Substitutions in a minibinder against a Polyporaceae START domain protein

The target is the coenzyme Q-binding protein COQ10 START domain-containing protein from Polyporaceae.

Target sequence: MSSNAKSNLPPPSRAGVVIFYVTSDIDAPIEKVWVALTDFEKYPEWTIFVSDKAKNKLEDQMPTKGKYVYEETHMPPTMDDTVQRGSTVEEIIHFDDVTHRLAWRGVWPSWFLQDERWQVLSTTEDGRTLYESREVFGGIGAYLIKWFYHSKLMECFVTNAEALKSRCERQ

Starting binder sequence: MSPKARELADKTIDAHEAGNLEEALDYFRQFIDELERTQALESNNPALYAFLLRMKLKSKRRLAEERVRRQ

Folding the sequences together gives this model.
Amino acid sequence: MSSNAKSNLPPPSRAGVVIFYVTSDIDAPIEKVWVALTDFEKYPEWTIFVSDKAKNKLEDQMPTKGKYVYEETHMPPTMDDTVQRGSTVEEIIHFDDVTHRLAWRGVWPSWFLQDERWQVLSTTEDGRTLYESREVFGGIGAYLIKWFYHSKLMECFVTNAEALKSRCERQ
Amino acid sequence: MSPKARELADKTIDAHEAGNLEEALDYFRQFIDELERTQALESNNPALYAFLLRMKLKSKRRLAEERVRRQ
């Protein structure tokens, strides 16, 4: 059978130790959702991962392969302030307005943690938008996530997907 | 990362894949100890270092809980 997957995600670049996958079915046109997803300066208005003072920044305000996204968050997002406070740097590895795919990877030391996140959109049969977020973790650090942070991160991904839905449906 | 740290990382993974959580946690603790011994010279990432020290404490607590349960 040829590919009949409803997913707009490409195959993962690696198998990974831990995979997070969440979806949201959004009652809004795909281009409206894409604008919301790719307008990094406005992320503090709708995503609860990002502190009120944090901004996602791009070198020239357009995401392209090789540019960096800077986020000011706690890591993990639900931990108290006894761990890391500050920005996380992600390298954009894919951005495509036509296929509605956005991906980035962390800049962690490769001996510790490899992570790769894809966020993609597609149109459902009834004209709604399907949002898909997949993050794949590898390396020894991925076992920390599996042992200590799995449910907290899943909650964060679910909440983020729901926040995007709410943002796009309100207007 | 030192050869010993790499070996300890491999042992952590092998123990986990074998279903031996207690051994995995103990090897992970040893992995962090080796990183402490060498990491200040190999890495200038204080946020990662602080995170790893917290993870060592979590692993020690979890290991102690496993040992009590098995008694």
């Amino acid at each position: 059978m040829s590919s009949n997957a409803k997913s707009n995600l490409p195959p993962p670049s690696r198998a990974g130790v831990v995979i997070f996958y969440v979806t949201s079915d959004i009652d809004a046109p795909i281009e409206k959702v894409w604008v919301a997803l790719t307008d990094f300066e406005k992320y503090p208005e709708w995503t609860i991962f990002v502190s009120d003072k944090a901004k996602n920044k791009l070198e020239d305000q357009m995401p392209t392969k090789g540019k960096y996204v800077y986020e000011e968050t706690h890591m993990p997002p639900t931990m108290d302030d006894t761990v890391q406070r500050g920005s996380t740097v992600e390298e954009i590895i894919h951005f495509d307005d036509v296929t509605h795919r956005l991906a980035w990877r962390g800049v962690w030391p490769s001996w510790f943690l490899q992570d790769e996140r894809w966020q993609v959109l597609s149109t459902t049969e009834d004209g709604r938008t399907l949002y898909e977020s997949r993050e794949v973790f590898g390396g020894i650090g991925a076992y920390l996530i599996k042992w200590f942070y799995h449910s907290k991160l899943m909650e964060c991904f679910v909440t983020n997907a729901e926040a995007l839905k709410s943002r796009c449906e309100r207007q | 990362m030192s050869p010993k740290a790499r070996e300890l990382a491999d042992k952590t993974i092998d123990a986990h894949e074998a279903g031996n959580l207690e051994e995995a946690l103990d090897y992970f603790r040893q992995f962090i100890d080796e990183l402490e011994r060498t990491q200040a010279l190999e890495s200038n990432n204080p946020a990662l270092y602080a995170f790893l020290l917290r993870m060592k404490l979590k692993s020690k607590r979890r290991l102690a809980e496993e040992r009590v349960r098995r008694q």

Every structure and outcome here is a computational prediction, and no binding has been measured.

1. Q: How does Ala24Phe, in binder helix 2, affect predicted affinity relative to the reference (the best design so far, initially the starting binder)? A: It decreases sharply. Ala24 rests against the target's Trp147, whereas the Phe24 candidate has no reliably modelled placement. The site probably lacks room for a ring.

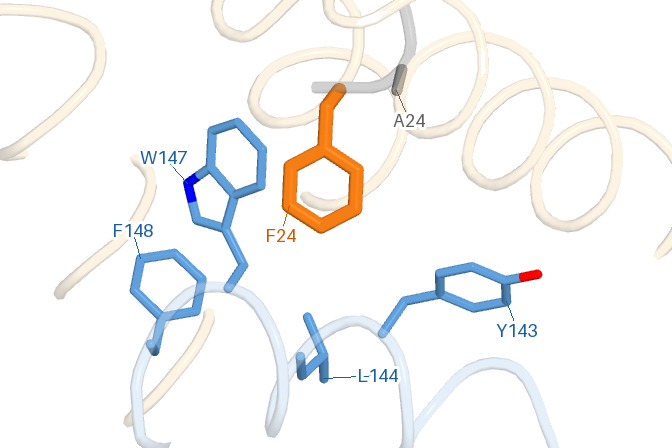
Ala24Phe near target Tyr143, Leu144, Trp147 and Phe148, with the old side chain gray, the new one orange and target residues blue. Throughout, dashed lines are the polar contacts of just the one model drawn; the text goes by what most predictions agree on, which may be fewer bonds.

2. Q: Would Arg54Glu, in helix 3, tighten or loosen the predicted grip? A: Neither, likely. Arg54 grazes the target's Met79 and Val83, while Glu54 brushes its Tyr149. A positive charge seems unnecessary at this peripheral position, and the reference keeps arginine.

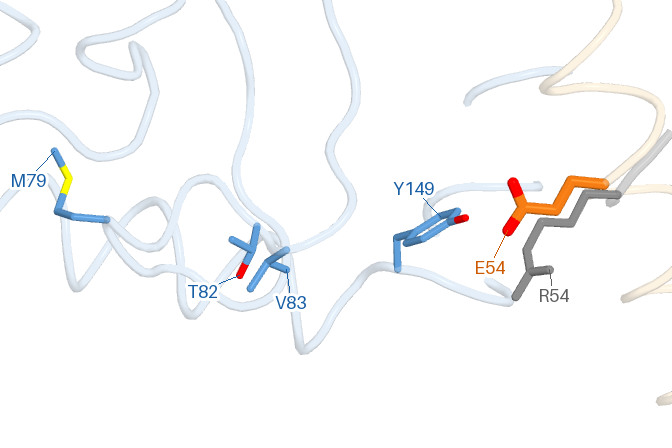
Arg54Glu with target Met79, Thr82, Val83 and Tyr149.

3. Q: Would one expect the Arg54Leu candidate to bind less well than the reference? A: Yes, much weaker binding is predicted. The model cannot settle on a bound arrangement, which the loss of arginine's faint contacts does not explain. Since glutamate is tolerated, the position may prefer a polar side chain.

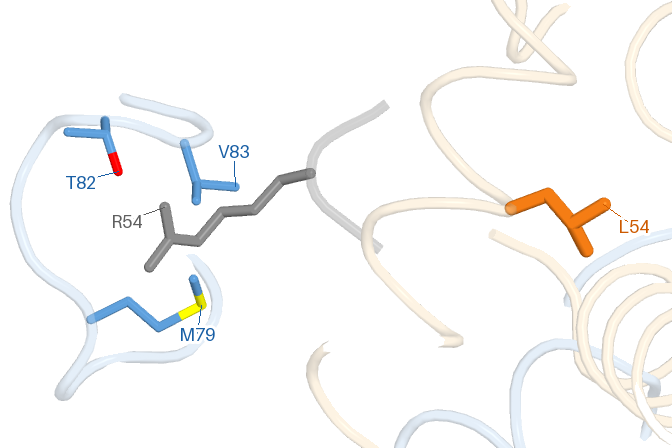
Arg54Leu, laid onto the earlier design's pose, with target Met79, Thr82 and Val83.

4. Q: What does Arg54Lys do to predicted affinity? A: Nothing discernible. Lys54 skims the target's Gln84 in place of Met79 and Val83. This fits a site that accepts flexible, charged residues of either sign. The reference is unchanged.

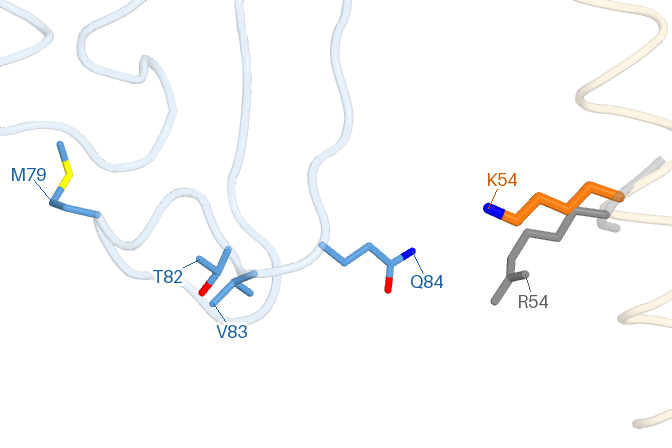
Arg54Lys with target Met79, Thr82, Val83 and Gln84.

5. Q: Would Lys58Arg, in helix 3, strengthen or weaken the modelled hold? A: Probably neither. Both side chains lie against the target's Phe148, and arginine adds a hydrogen bond to its Tyr149. That bond may merely replace one to water. Lysine stays.

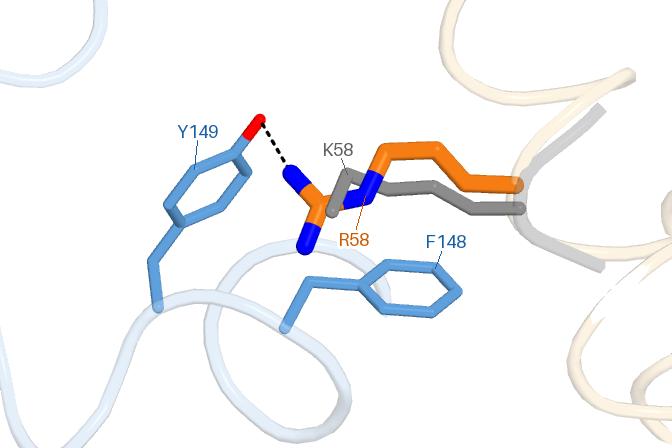
Lys58Arg with target Phe148 and Tyr149.

6. Q: Is weaker binding anticipated for Met55Ile, in helix 3? A: Yes, the predicted loss is large. Met55 nestles against the target's Leu144 and Tyr149, but with isoleucine no dependable complex emerges. Both are hydrophobic, so shape is the likely issue: methionine is slender and flexible, while isoleucine branches beside the backbone.

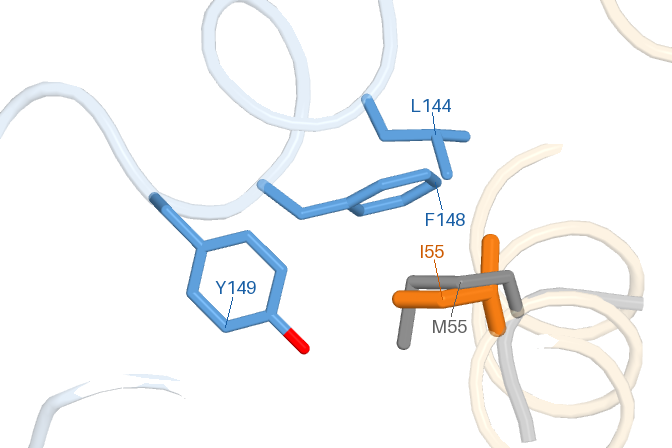
Met55Ile with target Leu144, Phe148 and Tyr149.

7. Q: Evaluate the effect of Ala40Pro, in the loop between helices 2 and 3, on predicted affinity. A: It increases, and this candidate becomes the reference. Neither residue touches the target consistently. Elsewhere, binder Arg54 gains a salt bridge with target Asp80, while binder Met1 leaves target Trp111 and binder Phe51 leaves target Tyr149. Proline may stiffen the loop and help position the helices, though the contacts do not establish a cause.

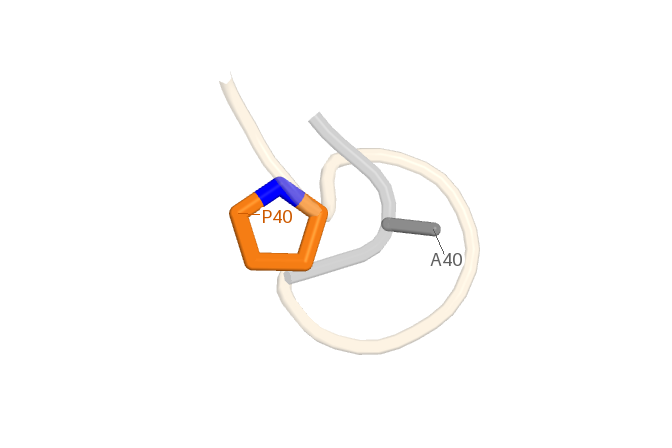
Ala40Pro, with no target residue close enough to be drawn.

8. Q: Would Phe28Leu, in helix 2, tighten or loosen the predicted grip? A: Loosen it. Phe28 spans the target's Ile140, Leu144 and Trp147, but the smaller leucine misses Ile140, probably underfilling this hydrophobic patch. The Arg54 salt bridge also goes. Added contacts from binder Met1, His16 and Phe51 do not compensate.

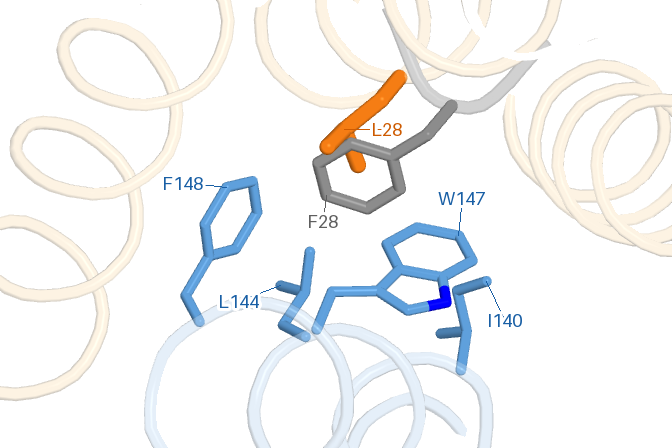
Phe28Leu with target Ile140, Leu144, Trp147 and Phe148.

9. Q: Would one expect Arg62Trp, in helix 3, to bind less well than the reference? A: Yes, weaker binding is predicted. Arg62 lightly touches the target's Trp147 and Phe148, whereas tryptophan finds no lasting partner. The Arg54 salt bridge is lost, although binder His16, Leu25 and Lys58 gain contacts. Nearby aromatic rings apparently do not guarantee a fit for another.

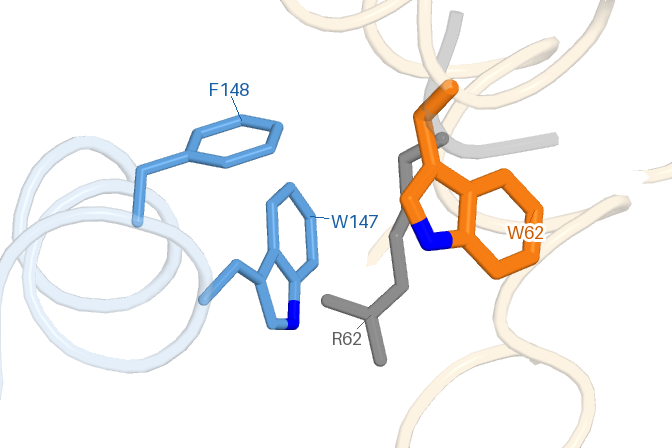
Arg62Trp with target Trp147 and Phe148.

10. Q: How does predicted affinity respond to Ile13Asn, in helix 1? A: It drops steeply. Ile13 fits against the target's Ile140 and Tyr143. Asparagine offers only a hydrogen bond to Tyr143, and the Arg54 salt bridge disappears. A polar bond seems a poor replacement for isoleucine's close nonpolar fit.

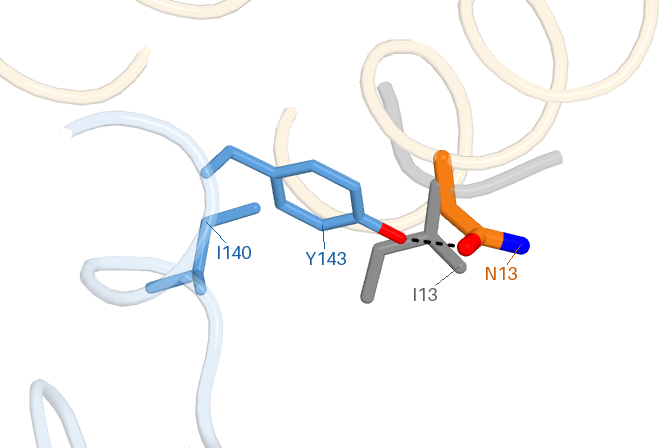
Ile13Asn with target Ile140 and Tyr143.

11. Q: Would Leu35Phe, in helix 2, firm up or relax the modelled hold? A: Relax it. Either residue meets Trp111 in a target loop. Binder Phe31 gains contact with that tryptophan and binder Phe51 with target Tyr149, while the Arg54 salt bridge is lost. These changes give no clear explanation, though the larger ring may sit less comfortably.

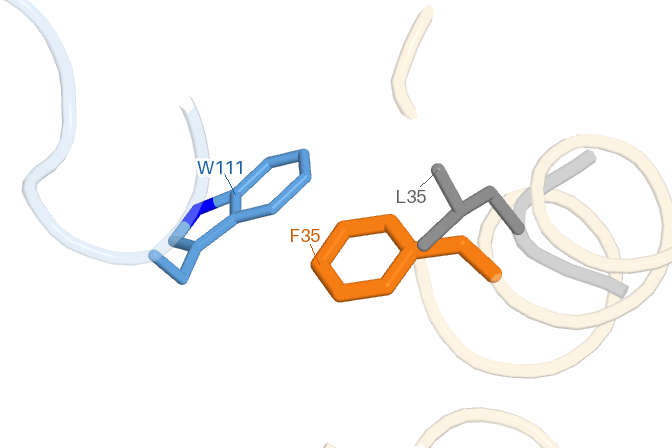
Leu35Phe with target Trp111.

12. Q: Is Leu48Asp, in helix 3, anticipated to weaken binding? A: Yes, a severe loss is predicted. Leu48 sits among the target's loop residues Trp108, Pro109, Trp111 and Phe112, and the aspartate candidate cannot be placed with any certainty. Burying a charge in this oily cluster is probably costly.

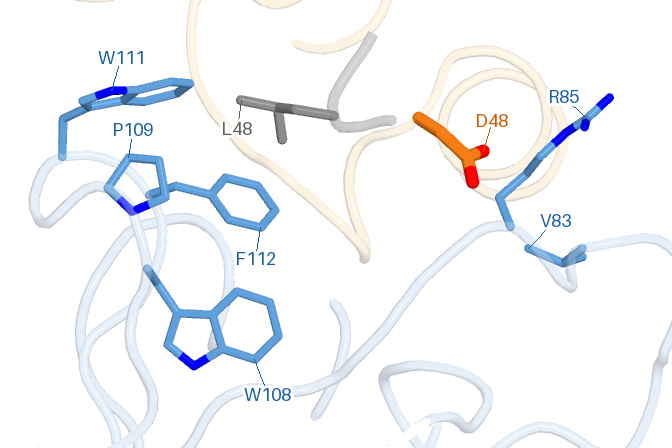
Leu48Asp with target Val83, Arg85, Trp108, Pro109, Trp111 and Phe112.

13. Q: Evaluate the effect of Ala47Pro, in helix 3, on predicted affinity. A: There is no discernible effect. Neither residue holds a persistent target contact, though binder Phe51 regains target Tyr149. Proline is often tolerated near the start of a helix, which may apply here. The reference keeps alanine.

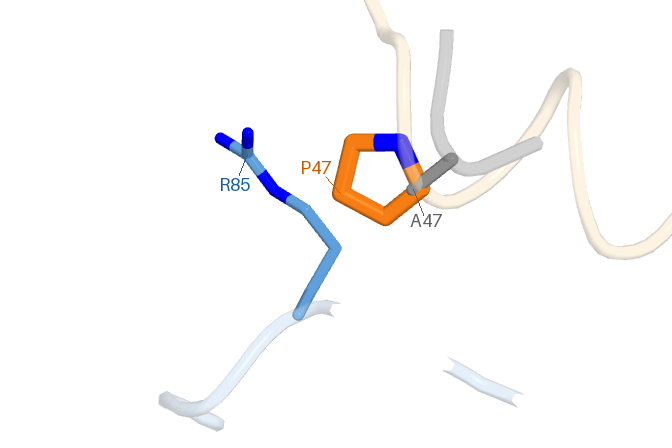
Ala47Pro with target Arg85.

14. Q: Would Phe51Leu, in helix 3, tighten or loosen the predicted grip? A: Loosen it greatly. Phe51 links the target's loop residue Phe112 to its helical Leu144. Leucine keeps Phe112 and picks up Trp108 but loses Leu144, suggesting that the ring is needed to bridge loop and helix.

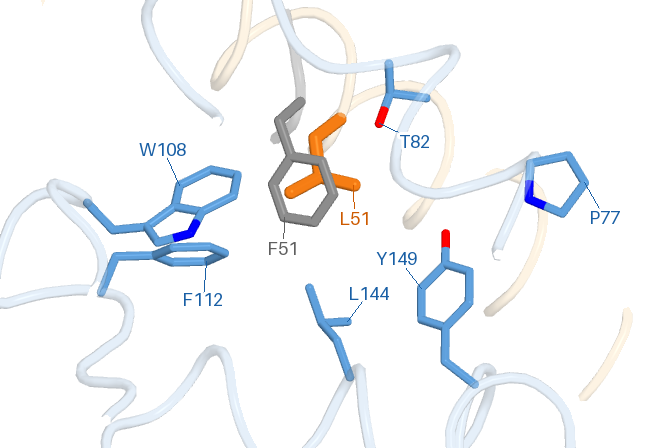
Phe51Leu with target Pro77, Thr82, Trp108, Phe112, Leu144 and Tyr149.

15. Q: Would one expect Ile13Leu, in helix 1, to bind less well than the reference? A: Yes, far weaker binding is predicted. Isoleucine's contacts with the target's Ile140 and Tyr143 give way to a complex too uncertain to interpret. With asparagine also faring badly, the site seems to need isoleucine's shape as well as its hydrophobicity.

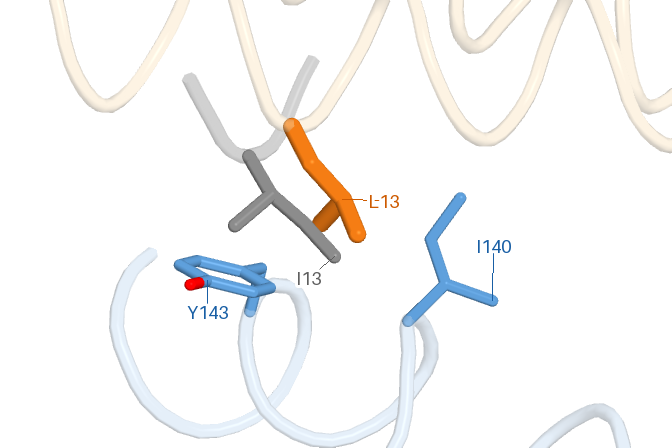
Ile13Leu with target Ile140 and Tyr143.

16. Q: What does Ser59Met, in helix 3, do to predicted affinity? A: It increases greatly, and this candidate becomes the reference. Serine hardly reaches the target's Phe148, while methionine lies against the ring, plausibly burying more nonpolar surface. Binder His16 also gains packing with target Trp147. The Arg54 salt bridge is lost, so it appears dispensable.

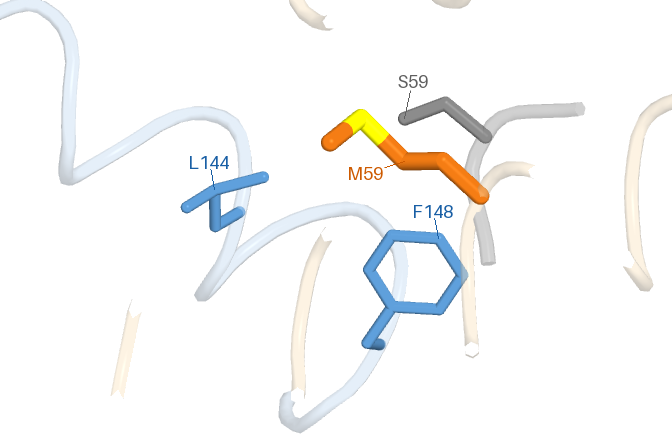
Ser59Met with target Leu144 and Phe148.

The best design overall carries Ala40Pro and Ser59Met. It has a confidently modelled interface and is predicted to bind far better than the starting binder.

Final binder sequence: MSPKARELADKTIDAHEAGNLEEALDYFRQFIDELERTQPLESNNPALYAFLLRMKLKMKRRLAEERVRRQ

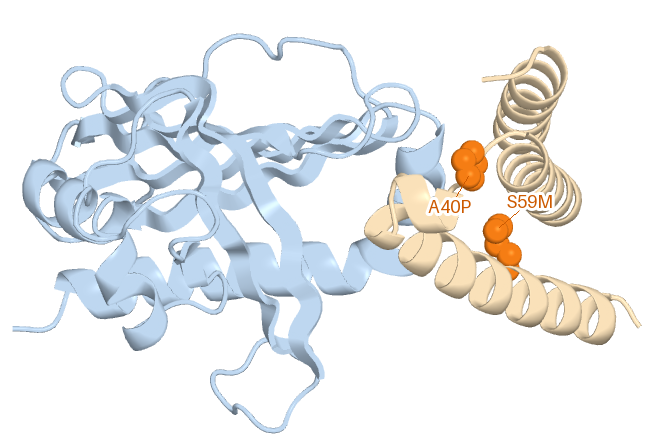
The whole final complex, with the target pale blue, the binder pale orange and side chains that differ from the start as orange spheres.

The predictions favor closely fitted nonpolar side chains over two target patches: the helical surface of Ile140, Tyr143, Leu144, Trp147, Phe148 and Tyr149, and the loop cluster of Trp108, Pro109, Trp111 and Phe112. Against the helical surface, the binder does best with isoleucine at 13, a small alanine at 24, phenylalanine at 28 and flexible methionines at 55 and 59. His16 also hydrogen bonds to target Trp147, although its importance is untested. Against the loop, leucines are favored at 35 and 48, with Phe51 joining the patches. Away from the interface, proline is preferred to alanine at 40.

At the margins, binder position 54 accepts arginine, lysine or glutamate, 58 takes lysine or arginine, and 47 takes alanine or proline. The predictions argue against added bulk at 24, 35 or 62, smaller residues at 28 or 51, a negative charge at 48, leucine at 54, and swaps at 13 or 55 that keep hydrophobicity but alter shape. Extra hydrogen bonds and salt bridges are less dependable guides here than nonpolar fit.